A lone lysine stands out on this target's binding surface, its positive charge set among mostly small, uncharged or greasy neighbors. The target is a DUF4767 domain-containing protein from Liquorilactobacillus, and the binder is a nanobody of 118 residues. Every structure and every verdict below is a model's computed view of the interface; none has been measured in a laboratory. Both chains are numbered sequentially as shown, not by an antibody scheme.

Target sequence: MSEDILFNPGQAIASSYDYHSAYVAAQIYHQKSNHELLLVKDKNDKKMYYVFDSASLENHSQLNQKFQLIKRI

Starting binder sequence: QVQLQESGGGLVQAGGSLRLSCAASAATIRNYIMGWYRQAPGKERAAAAAADQDGVTYAADSVKGRFTISRDNAKNTVYLQMNSLKPEDTAVYYCAAFRISRFFRIYWGQGTQVTVSS

The two are predicted to dock like this:
């Protein structure tokens, strides 16, 4: 089984093909929640960006297998 | 589907001010993050400022303290007040609307040109 079971993109707070809009979404979400967020790029779909809440991730090592960390917010 | 139309662009001297407007139709802006993006010649479009439905704002470091975004839900319009303009602020400015969701679509306006002369 692929890593999809351990790190489901459906757990993302936001996703977009547009980096800057995903970044803005992460900044706004962080300001409202004060949660640490991870802005990542999909290694397989190089045009897709995701925003995850660091506290709701169970296994950050799976993140590194599927995603490239772009920015911690 | 929200439709967006920018206005208020033009030529202004460095140090000057300009106010952009973005009128929305076909949907209320109350449900959207509204943003201003800009694209300078030869560069990719980048976010300058944004405001969510609750008034939480974002501004890029290059424009912090100079640009202020505001919303008027009654007029279904979002504004960008640009002060202390610099030649490097020269760009086409686009209004955008989106919501935070697992996957979101961005609705774009057609853009308005801002030119800052030295």

The lysine is target Lys32, and in the starting binder Asp52 and Asp54 of CDR2 both form salt bridges with it. Nearby, binder Tyr58 lies against target Tyr23, Val24 and Gln27. CDR3 covers the rest: its backbone pairs with the target strand at Ser15, while Phe98, Ile100, Phe103, Phe104 and Ile106 supply hydrophobic side chains. Each step below is compared with the baseline, the best design so far.

The first step is Ile106→Phe, near the end of CDR3. Should the binder carry this mutation, its predicted affinity for the target will fall. Ile106 rests on target Asp18 and Ser21, whereas the model cannot place Phe106 with confidence. The larger ring may simply be too bulky here. The baseline stays as it was.

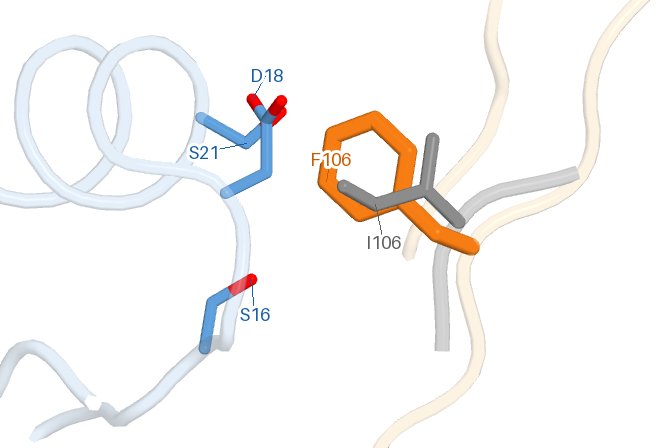
Ile106→Phe laid onto the earlier design's pose, with the old side chain gray, the new one orange, and target Ser16, Asp18 and Ser21 blue. Dashes in these pictures mark polar contacts in a single prediction; the text counts only contacts that most of the models share.

The next step joins Tyr58→Ile + Phe104→Tyr + Ile106→Thr. With all three in place, the binder appears to match the baseline in the prediction. Ile58 keeps Val24 and Gln27 of the target but trades Tyr23 for Ile28. Tyr104 loses most of Phe104's contact around Ser15, while Thr106 gains a hydrogen bond to Ser21. Gains and losses may offset each other, though the individual effects cannot be separated. None is carried forward.

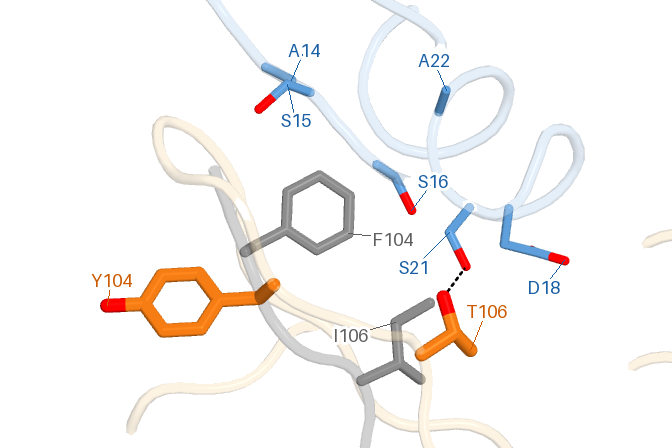
Phe104→Tyr and Ile106→Thr near target Ala14, Ser15, Ser16, Asp18, Ser21 and Ala22.

Asp52→Tyr + Phe103→Tyr + Phe104→Tyr follows. Once this variant is considered, binding to the target is expected to decrease sharply relative to the baseline. None of the three tyrosines gets a reliable position. Asp52 had bridged to target Lys32, and a neutral tyrosine cannot replace that charge, which may be part of the cause. The three mutations are not separated, and all are dropped.

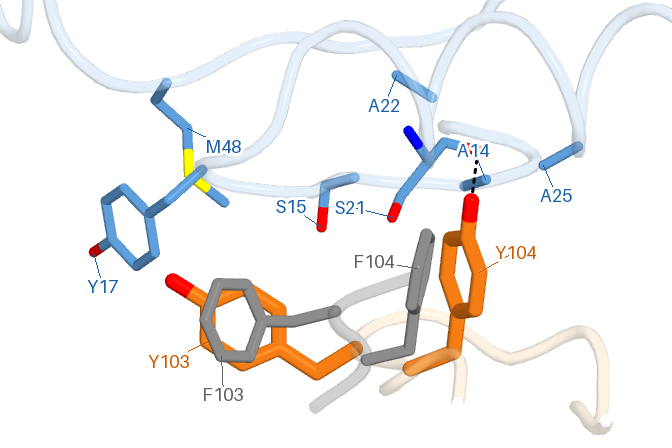
Phe103→Tyr and Phe104→Tyr near target Ala14, Ser15, Tyr17, Ser21, Ala22, Ala25 and Met48.

Tyr58→Phe, in CDR2, removes one hydroxyl. The binder bearing it is predicted to engage the target about as tightly as the baseline does. Phe58 touches the same target residues as Tyr58: Tyr23, Val24 and Gln27. The aromatic ring seems to matter more here than the hydroxyl. The baseline keeps Tyr58.

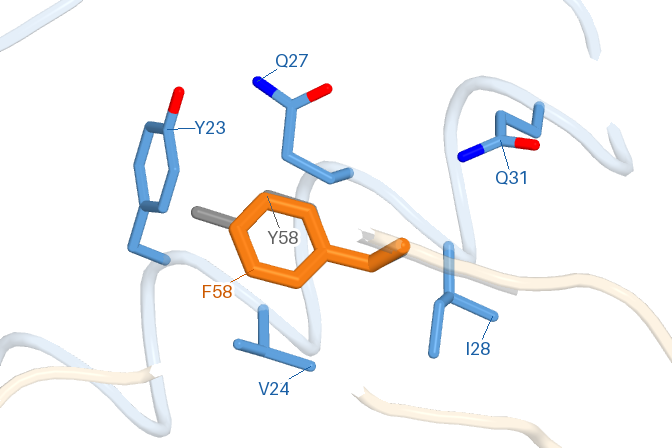
Tyr58→Phe near target Tyr23, Val24, Gln27, Ile28 and Gln31.

Arg102→Lys swaps one positive side chain for another in CDR3. Predicted result: a better binder. The Arg102 side chain hydrogen-bonds to the backbone of target Gly10; Lys102 does so too and adds the backbone of Ala12. Both keep their backbone bonds to Ser15, and the Phe104 backbone gains one to Ser16. The extra hydrogen bonds may explain the gain. Lys102 joins the baseline.

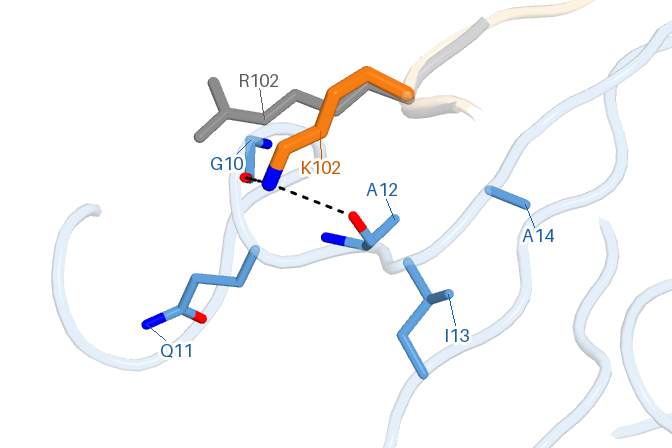
Arg102→Lys near target Gly10, Gln11, Ala12, Ile13 and Ala14.

Phe98→Thr comes at the start of CDR3. Should the binder carry it, its predicted affinity for the target will fall steeply. Phe98 lies against target Ser21 and Val24, but Thr98 has no dependable placement. A small, partly polar side chain probably cannot fill the space of an aromatic ring. Phe98 stays.

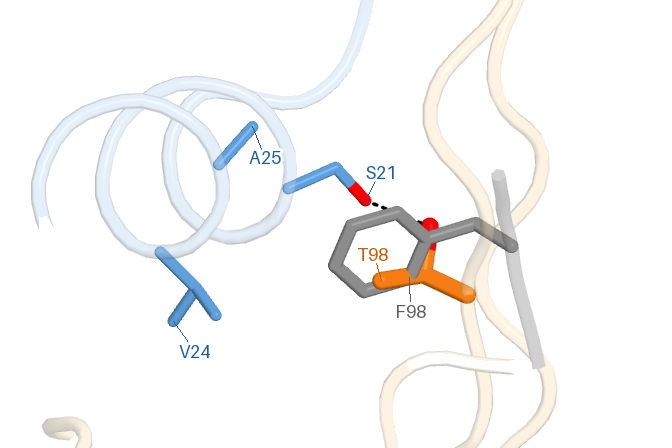
Phe98→Thr near target Ser21, Val24 and Ala25.

Phe104→Met exchanges a ring for a flexible chain in the middle of CDR3. With it in place, the binder appears to outbind the baseline, by prediction. Met104 still covers target Ala14, Ser15, Ser16, Ser21 and Ala25 and keeps the backbone pairing with Ser15. It loses the backbone bond to Ser16, while neighboring Ile100 reaches Ile13 and Tyr29. Methionine's flexibility may suit this shallow patch of small residues. Met104 is carried forward.

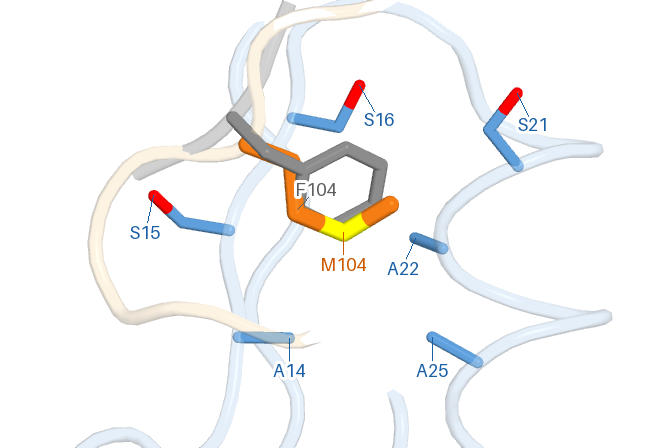
Phe104→Met near target Ala14, Ser15, Ser16, Ser21, Ala22 and Ala25.

Ile33→Val + Ser101→Gly + Lys102→Pro spans CDR1 and CDR3. Once this variant is considered, binding to the target is expected to increase relative to the baseline. Val33 keeps Ile33's contact with target Ile28. Gly101 pairs through its backbone with Ile13 as well as Ser15. Pro102 gives up Lys102's backbone bonds to Ser15 but still touches Gly10, and Phe103 now pairs with Ser15 and reaches Pro9. The rearranged backbone pairing may help, but no single mutation can claim the credit. All three enter the baseline.

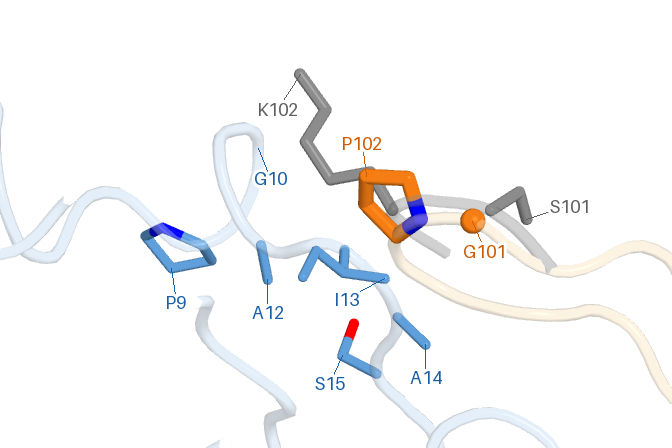
Ser101→Gly and Lys102→Pro near target Pro9, Gly10, Ala12, Ile13, Ala14 and Ser15.

Val33→Ala + Tyr58→Asn + Phe103→Tyr is tried on that design. The binder bearing them is predicted to engage the target far less tightly than the baseline does. Ala33 has no lasting contact with the target, and Asn58 keeps only Gln27, losing Tyr23 and Val24. Tyr103 holds Met48 and its backbone bonds to Ser15 but leaves Pro9. Lost hydrophobic contact is a likely cause, with the shares unknown. All three are rejected.

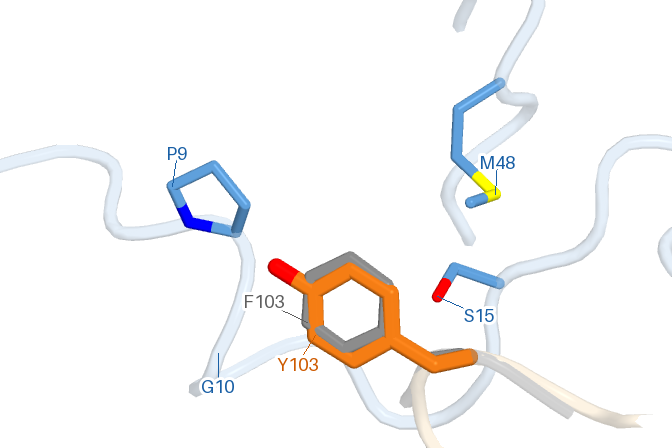
Phe103→Tyr near target Pro9, Gly10, Ser15 and Met48.

Ile100→Phe puts a ring in CDR3. Predicted result: a worse binder. Phe100 keeps Ile100's contacts with target Ala25 and Ile28 and even adds Tyr29. Elsewhere, however, Val33 loses Ile28 and Met104 loses Ala25. The bulkier ring may crowd its neighbors, although other contacts are gained and the balance is not clear-cut. Ile100 remains.

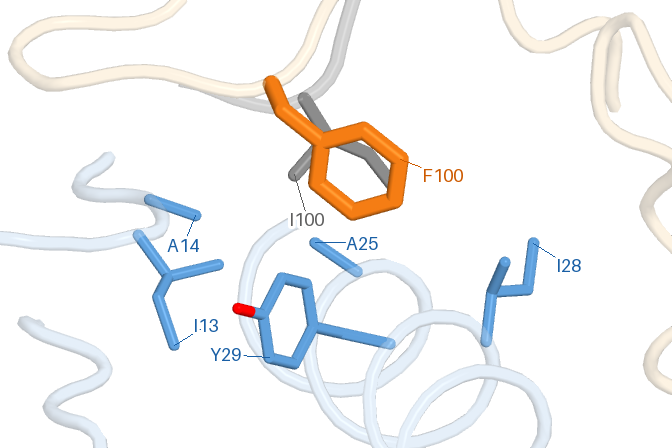
Ile100→Phe near target Ile13, Ala14, Ala25, Ile28 and Tyr29.

Thr57→Leu is a polar-to-greasy change in CDR2. Should the binder carry it, its predicted affinity for the target will hold about steady. Residue 57 meets target Gln31 through its backbone, and Leu57 preserves that hydrogen bond. The side chain itself appears to matter little. Thr57 is kept.

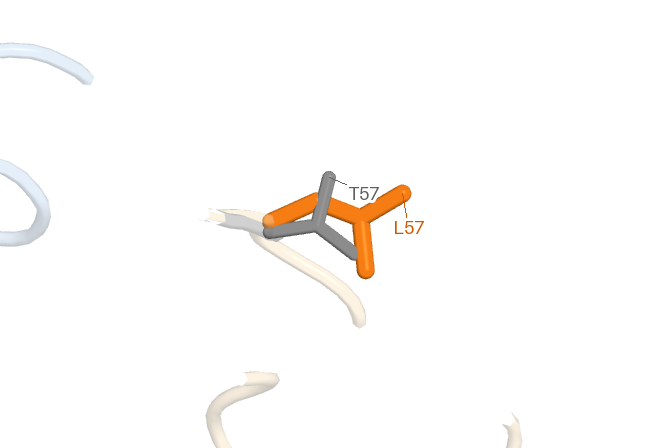
Thr57→Leu, with no target residue close enough to be drawn.

Asp52→Glu + Phe98→Leu + Pro102→Leu changes one CDR2 and two CDR3 positions. With these in place, the binder appears to underperform the baseline by a wide margin, according to the model. None of the new side chains is placed confidently. Glu52 keeps the negative charge that faces target Lys32 but is longer, and Leu98 lacks the ring that lies on Val24. Either change could contribute, as could Leu102. The baseline is unchanged.

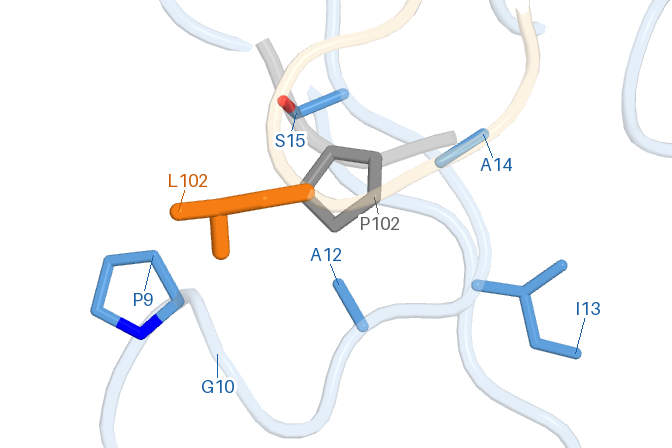
Pro102→Leu near target Pro9, Gly10, Ala12, Ile13, Ala14 and Ser15.

Pro102→Arg restores the starting residue in the new CDR3 setting. Once this variant is considered, binding to the target is expected to decrease relative to the baseline. Arg102 touches Gly10 and Ala12, one target residue more than Pro102. Yet Gly101 loses its backbone pairing with Ile13, and framework Glu44 loses its hydrogen bond to His20. Those losses may outweigh the added contact. Pro102 stays.

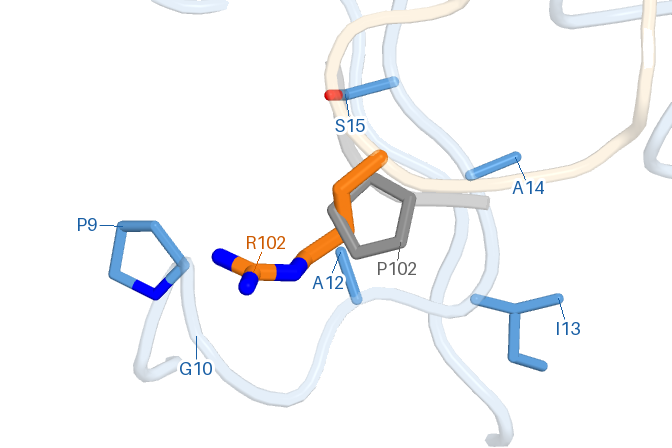
Pro102→Arg near target Pro9, Gly10, Ala12, Ile13, Ala14 and Ser15.

Ala50→Met + Thr57→Ser + Tyr58→Arg alters three CDR2 positions. The binder bearing them is predicted to engage the target far less tightly than the baseline does. Met50 gains contact with target Val24, but Ser57 loses the backbone bond to Gln31. Arg58 hydrogen-bonds to Gln27 while giving up Tyr23 and Val24. Trading an aromatic ring for a charged chain may hurt, though the mutations are not tested apart. None is adopted.

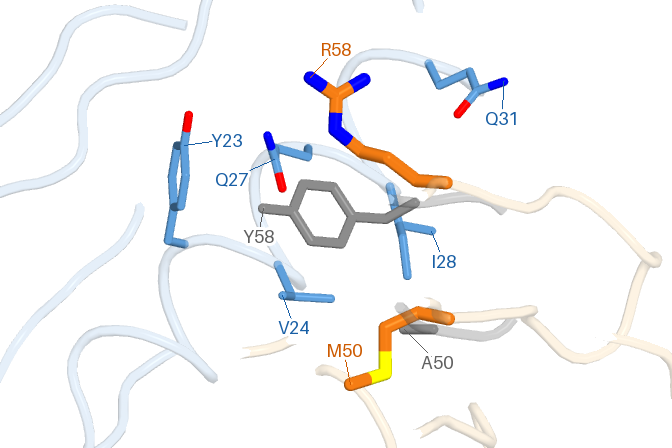
Ala50→Met and Tyr58→Arg near target Tyr23, Val24, Gln27, Ile28 and Gln31.

Thr57→Val revisits the CDR2 edge. Predicted result: no real change in binding. Val57 keeps the backbone hydrogen bond to target Gln31, and neighboring Val56 adds contact with Ile28. As with leucine, the backbone seems to do the work. The baseline retains Thr57.

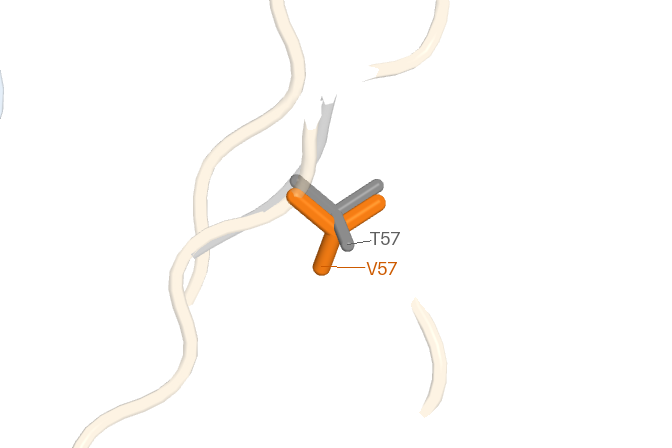
Thr57→Val, with no target residue close enough to be drawn.

Tyr58→Phe returns, now on the improved baseline. Should the binder carry it, its predicted affinity for the target will again hold about steady. Phe58 still covers target Tyr23, Val24 and Gln27, and the only loss is Phe103's contact with Pro9. The hydroxyl again looks dispensable. Tyr58 is retained.

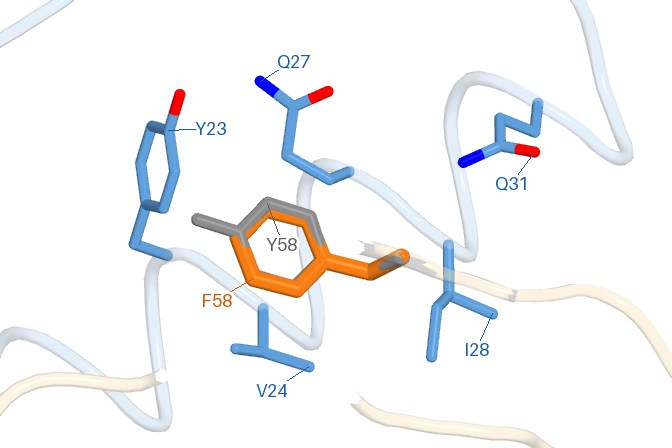
Tyr58→Phe on the later baseline, near target Tyr23, Val24, Gln27, Ile28 and Gln31.

Phe98→Met tests a flexible hydrophobic chain at the start of CDR3. With it in place, the binder appears to underperform the baseline badly, in the model's view. Met98 loses Val24 and only grazes Ser21 on the target. Met104 gains contacts, but Val33 loses Ile28 and Tyr37 loses Ser21. Greasiness alone seems insufficient without the ring. Phe98 remains.

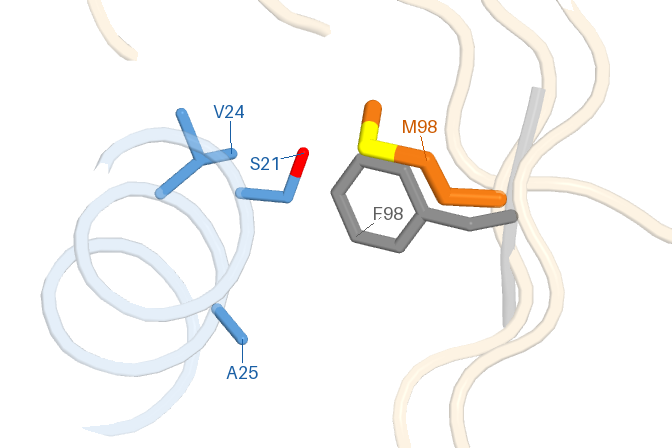
Phe98→Met near target Ser21, Val24 and Ala25.

The best design overall is therefore the one set by Ile33→Val + Ser101→Gly + Lys102→Pro, which also carries Phe104→Met. It differs from the starting binder at four positions, with Val33, Gly101, Pro102 and Met104, and is predicted to bind far better.

Best binder sequence: QVQLQESGGGLVQAGGSLRLSCAASAATIRNYVMGWYRQAPGKERAAAAAADQDGVTYAADSVKGRFTISRDNAKNTVYLQMNSLKPEDTAVYYCAAFRIGPFMRIYWGQGTQVTVSS

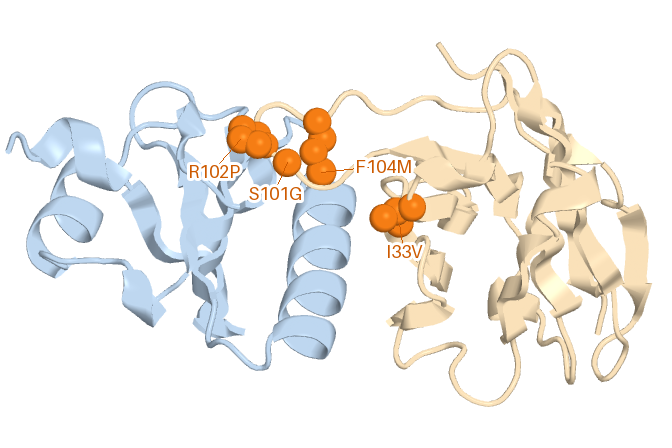
The whole final complex, with the target pale blue, the binder pale orange, and the side chains that differ from the start shown as orange spheres.

The predictions favor a binder that meets target Lys32 with acid and covers the surface beside it with well-sized hydrophobic groups. Asp52 and Asp54 supply the charge; replacing Asp52 with tyrosine or glutamate appears only in much weaker combinations, and Asp54 is never varied. Position 98 gives the clearest lesson: keep phenylalanine, since threonine and methionine each fail badly alone in the predictions. Position 58 favors an aromatic ring over target Tyr23, Val24 and Gln27, with or without the hydroxyl. Isoleucine is tolerated there in one combination, while asparagine and arginine occur only in poor ones.

In CDR3, isoleucine is preferred to phenylalanine at both 100 and 106, so extra bulk is best avoided. Methionine suits 104, and phenylalanine at 103 looks safer than tyrosine, which is tested only in combinations. Glycine at 101 and proline at 102 accompany good backbone pairing with Ile13 and Ser15, though only proline's advantage over arginine is isolated. Position 33 does well with valine; alanine appears only in a poor combination. Position 57 is permissive, accepting threonine, leucine or valine, provided its backbone bond to target Gln31 survives.